The target was the 50S ribosomal protein L1 from Bacteroidota.

Target sequence: MDKFKNAEFTVAPQKKLKTISADFKKAFNLSLVFYKGVQIADGNLTLAALNKKTSKDVKTNAAGIKIKASMKVGEAEKLFDEAFGVTVQIKDFAGSKLVPNGITIGQAARGEY

Starting minibinder sequence: SEEEREEARALVREMRRLLRQPEPDYDKILLEVAHFLGERGSPLARRLAAFRRRYGKEGGKRHPPEFMRLIREALRELQ

Folding the sequences together gives this model.
């Protein structure tokens, strides 16, 4: 059964980063990593708090963003940057390997890369 | 330890593979390498961070020789 075909993920800025990452992993079987500079951000921060620590604090989105399995990995990462000024990377389930930007989240979730 | 050395070699192989792509995502490569070095206490992590702070996400595209010198030095340390 293709569990990921209709999977979607909505990001609310008041949620903690660790909660967003856990929800992302539940939805897509992938790891979502948030950065502060070149270091992995403290998971106890909210997305809104991390946004305030970036140079792009004028790009806030109180409504959040929606990520769908049909989006390419790179498009989803770019959406976090555009909406919140936040750098993220999508990695495999274990969090050890980058997934290609040019495939969809659904392909990455199924290990098709 | 032997496991740590194998992890570093695997990272180096993967980062070199990504650098050979037609349009490498230089910022992703920088972040991966800087994080790995930072976990190991290497001062090169701070140099990668300074590069990103100075030139931004597009630094590798806009300053390829400086980026490549720094990333090659970092990858050599991990081997």
């Amino acid at each position: 059964m293709d569990k990921f075909k209709n999977a979607e993920f909505t990001v609310a800025p008041q949620k903690k980063l660790k909660t967003i990452s856990a929800d992302f992993k539940k939805a897509f079987n992938l790891s979502l990593v948030f950065y502060k500079g070149v270091q992995i951000a403290d998971g106890n921060l909210t997305l809104a708090a991390l946004n305030k620590k970036t140079s792009k604090d004028v790009k806030t989105n109180a409504a959040g963003i929606k990520i769908k399995a049909s989006m390419k990995v790179g498009e989803a990462e770019k959406l976090f940057d555009e909406a919140f000024g936040v750098t993220v990377q999508i990695k495999d389930f274990a969090g050890s390997k980058l997934v290609p930007n040019g495939i969809t989240i659904g392909q990455a979730a199924r290990g098709e890369y | 330890s032997e496991e740590e050395r194998e992890e570093a070699r695997a990272l180096v192989r993967e980062m070199r593979r990504l650098l050979r792509q037609p349009e490498p995502d230089y910022d992703k490569i920088l972040l991966e390498v800087a994080h790995f070095l930072g976990e190991r206490g290497s001062p090169l992590a701070r140099r990668l961070a300074a590069f990103r702070r100075r030139y931004g996400k597009e630094g590798g595209k806009r300053h390829p020789p400086e980026f490549m010198r720094l990333i090659r030095e970092a990858l050599r340390e991990l081997q």

All structures and binding outcomes described here were computed, and none was measured.

## Step 1: L31I

In the binder's second helix, L31 lay against target Y35, V38 and Q89. Isoleucine improved predicted binding, and this variant became the working design. I31 kept Y35 and Q89 but lost V38, while binder D25 engaged target N101 more closely. The β-branched side chain may have seated the helix better.

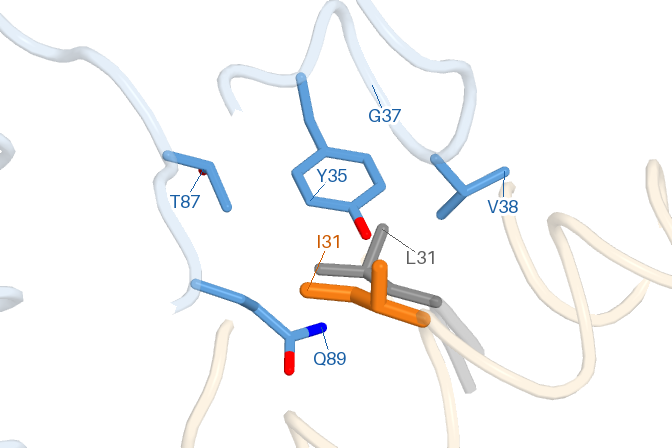
L31I beside target Y35, V38 and Q89, with the old side chain gray, the new one orange and target residues blue. Here and below, any dashes link polar atoms that lie close in one sampled model; only those that persist from model to model count as bonds in the text.

## Step 2: E32I

Binder E32 formed a salt bridge with target K91 and touched L98. With isoleucine there, predicted affinity fell. I32 retained only the L98 contact, and binder D25 and K28 lost contacts with target N101. New hydrogen bonds from binder E14 and R17 to the target's L98 backbone apparently could not replace the charge pair.

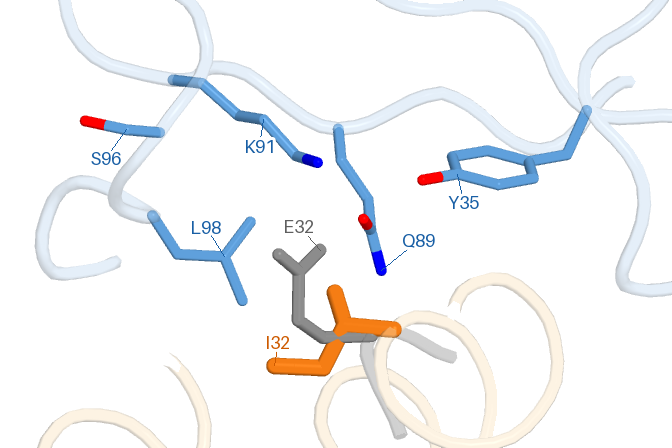
E32I near target K91 and L98.

## Step 3: E32D

Aspartate shortened the same K91-paired side chain while preserving its charge. Predicted binding was far weaker, and the binder could not be placed reliably on the target. Together with E32I, this suggested that the position needed both the charge and the reach of glutamate.

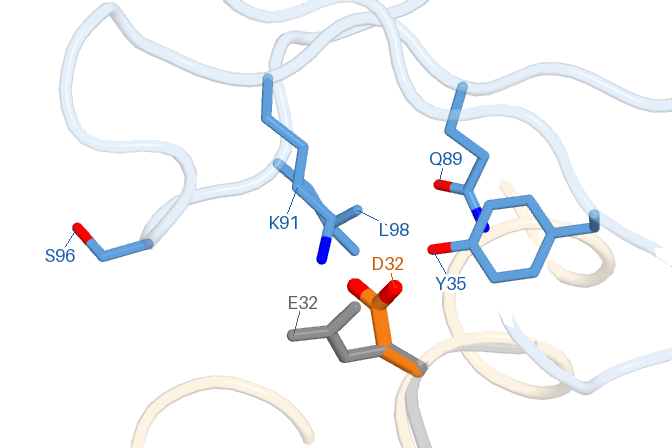
E32D laid onto the earlier design's pose, near target K91 and L98.

## Step 4: D25Y

The binder's loop residue D25 hydrogen-bonded to both the side chain and backbone of target N101. Tyrosine was predicted to destabilize the complex. Y25 rested against target P100 and N101 without those bonds, so added surface contact was probably a poor exchange for polar pairing.

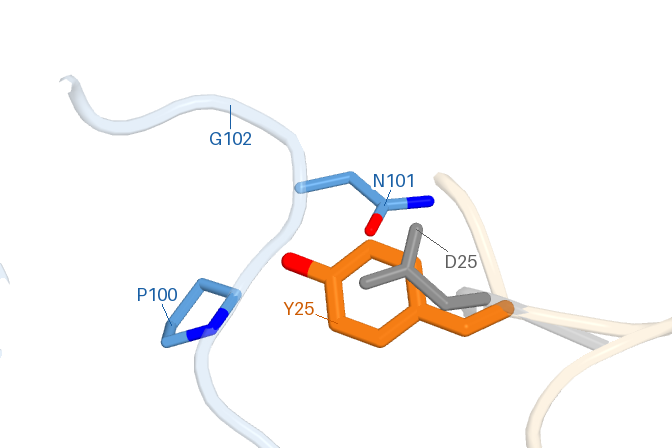
D25Y beside target P100 and N101.

## Step 5: L30V

L30, in the binder's second helix, only grazed target V38. Valine reduced predicted binding. V30 made no lasting target contact, although binder E14 gained contacts with target K97 and L98. The interface offered no clear explanation, and leucine may instead have supported the binder's own fold.

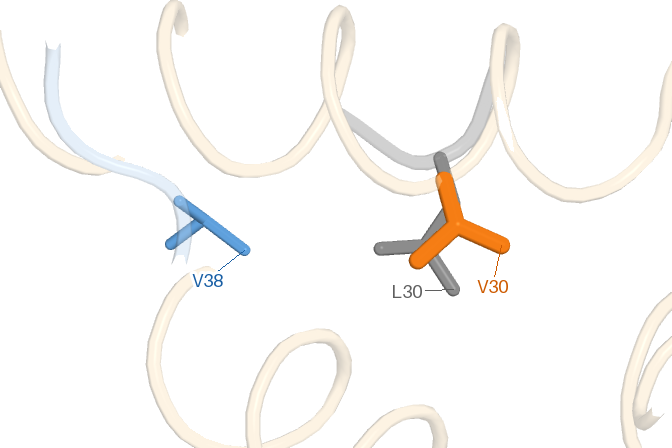
L30V near target V38.

## Step 6: E14N

In the binder's first helix, E14 made marginal contact with target K97. Predicted affinity rose with asparagine, and the change was carried forward. N14 lay against K97 and hydrogen-bonded to the target's L98 backbone, a natural partner for an amide. Elsewhere, binder L18 reached target P100, binder I31 traded target Q89 for V38, and some contacts with target N101 lapsed. The gain may therefore have reflected a broader resettling of the binder.

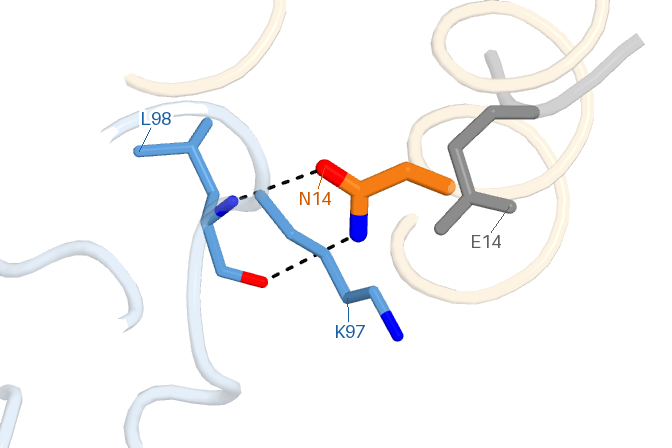
E14N beside target K97 and L98.

## Step 7: A49Q

A49, in the binder's third helix, brushed target V38. Glutamine left predicted binding essentially unchanged and was not retained. The longer side chain met V38 more fully, but this peripheral contact seemed to add little.

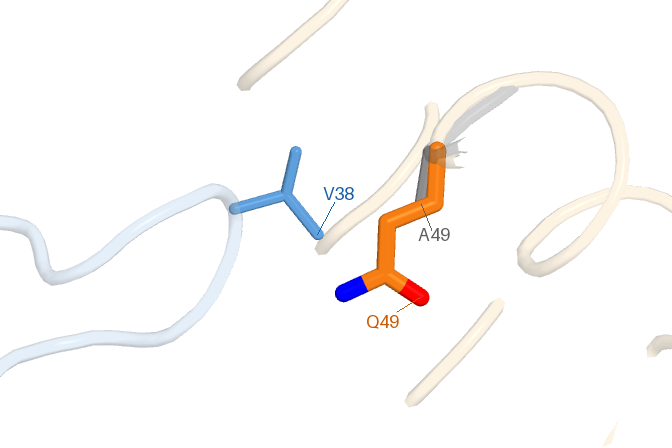
A49Q near target V38.

## Step 8: A34L

A34, in the binder's second helix, sat against target V38. Leucine greatly reduced predicted binding. L34 still touched V38, but binder I31 no longer did, suggesting that the extra bulk held the helix away from this target loop.

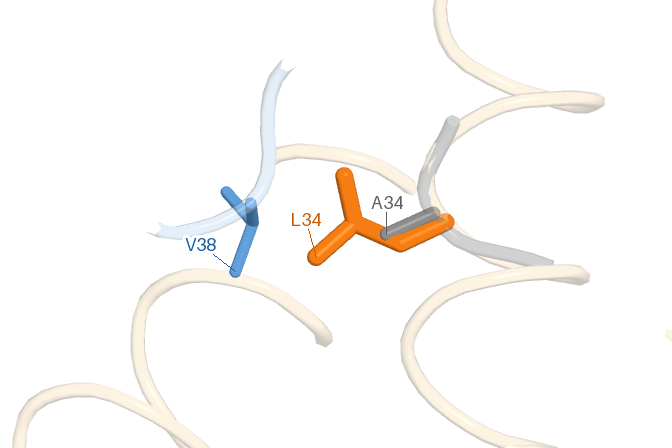
A34L beside target V38.

## Step 9: I31H

Binder I31 contacted target Y35 and V38 in the working design. With histidine, predicted affinity fell sharply. H31 kept both partners, reached target T87 and hydrogen-bonded to the G37 backbone, so a richer set of contacts was no guarantee. Burying a polar ring may have been costly, and binder R17 also came close to the like-charged target K97.

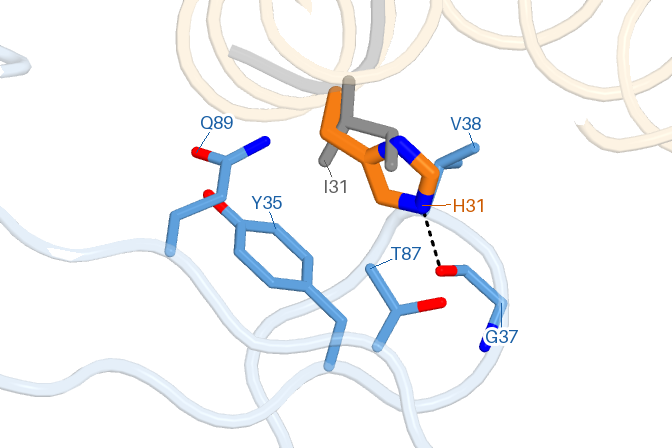
I31H among target Y35, G37, V38 and T87.

## Step 10: K28L

From the second helix, binder K28 formed a salt bridge with target E77, hydrogen-bonded to Q89, N101 and the V99 backbone, and lay along Q89 and L98. Leucine was predicted to destabilize the complex severely, and no dependable bound arrangement emerged. The likely cause was loss of the amino group that tied several polar target groups together.

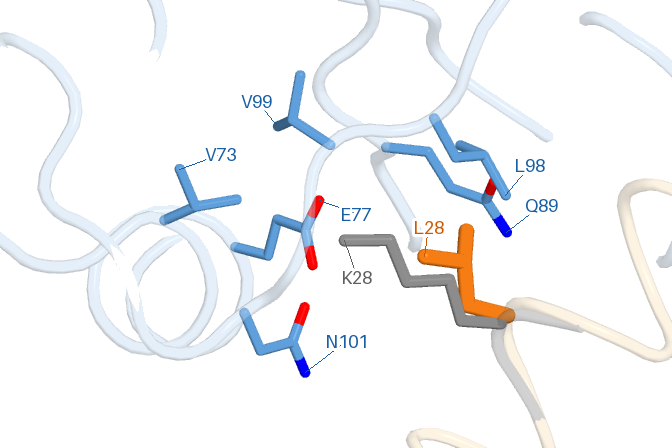
K28L laid onto the earlier design's pose, among target E77, Q89, V99 and N101.

## Step 11: R17F

R17, in the binder's first helix, only skimmed target Y113. Predicted binding was stronger with phenylalanine, which entered the working design. F17 settled against target P100 and Y113, and binder Q21 also reached P100, while binder M15 drew back from target L98. The proline and tyrosine rings probably suited an aromatic partner better than a flexible, charged one.

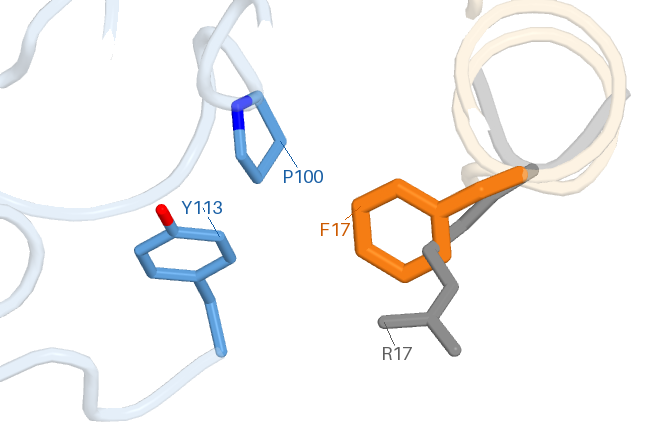
R17F beside target P100 and Y113.

## Step 12: M15I

Binder M15, also in the first helix, now had only glancing contact with target L98. Predicted affinity was about the same with isoleucine, and methionine was kept. I15 had no persistent target contact, consistent with a position that contributed little.

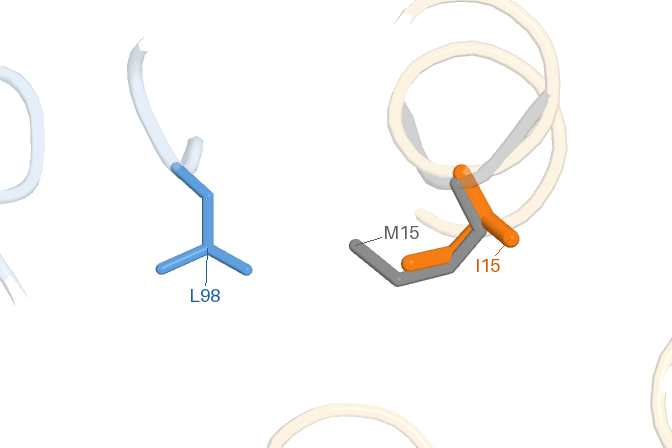
M15I near target L98.

## Step 13: R52I

R52, in the binder's third helix, lightly touched target G37, V38 and T87. Isoleucine weakened predicted binding. Only a faint V38 contact remained. Arginine had hydrogen-bonded to T87 in the starting design, so its polar reach may have mattered, although such slight contacts left the cause uncertain.

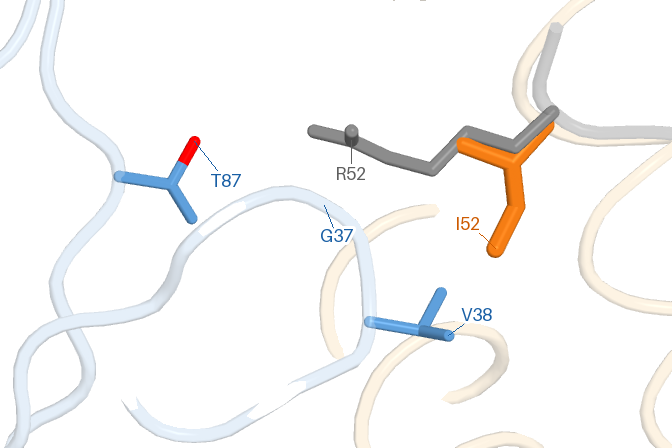
R52I near target G37, V38 and T87.

## Step 14: H35R

H35, in the binder's second helix, rested against target I40. Arginine made no appreciable difference to predicted binding and was not adopted. R35 kept I40 and added target Y35, but repulsion from the nearby target K91 may have cancelled any benefit.

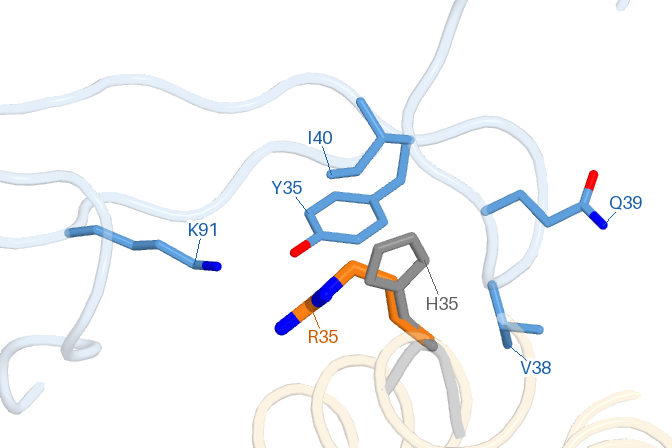
H35R among target Y35, I40 and K91.

## Step 15: N14E

Binder N14, which touched target K97 and bonded to the L98 backbone, was returned to glutamate. Predicted affinity dropped steeply. E14 retained the hydrogen bond but lost its close contact with K97, while binder F17 left target P100 and Y113 and binder L18 left target L98. Asparagine's advantage thus seemed to lie in positioning the first helix, more than in the hydrogen bond itself.

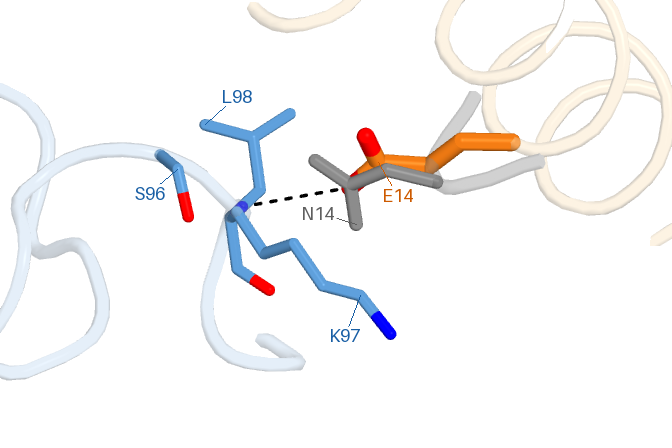
N14E beside target K97 and L98.

## Step 16: I31W

Tryptophan replaced binder I31 at its contact with target Y35 and V38. Predicted binding was much weaker. W31 touched only V38, suggesting that the large ring could not fit beside Y35.

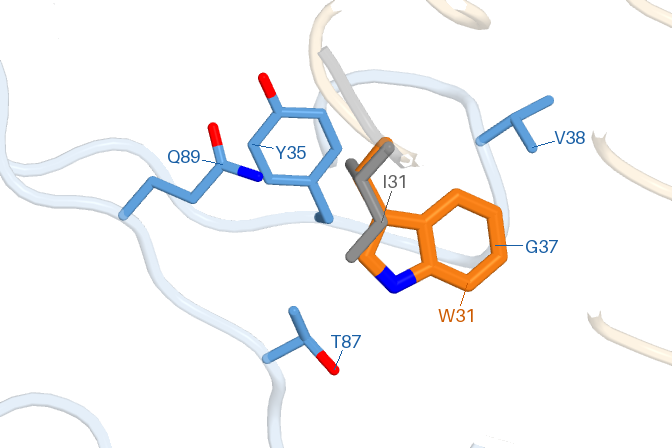
I31W near target Y35, V38 and Q89.

## The resulting design

The best design was L31I+E14N+R17F, with predicted binding far stronger than that of the starting minibinder.

Final sequence: SEEEREEARALVRNMRFLLRQPEPDYDKILIEVAHFLGERGSPLARRLAAFRRRYGKEGGKRHPPEFMRLIREALRELQ

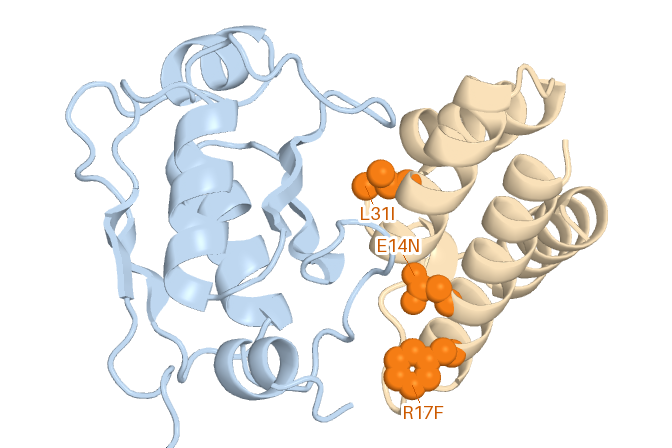
The final complex, with the target pale blue, the binder pale orange and the side chains of L31I+E14N+R17F as orange spheres.

The predictions favored a second helix anchored by two long, charged side chains: lysine at binder position 28 for target E77 and its polar neighbors, and glutamate at 32 for target K91. Beside them, target Y35 and V38 were best served by a compact aliphatic residue at 31, preferably isoleucine, and a small alanine at 34. In the first helix, the predictions favored asparagine at 14 against target K97 and L98, and phenylalanine at 17 against target P100 and Y113.

Binder D25, L30 and R52 were each preferred to the one alternative tried, whereas positions 15, 35 and 49 tolerated a change without benefit. Binder K57 paired with target D81 but was never varied. The changes to avoid, on these predictions, were above all removing or shortening the charged anchors, placing rings at 31 or bulk at 34, and restoring glutamate at 14.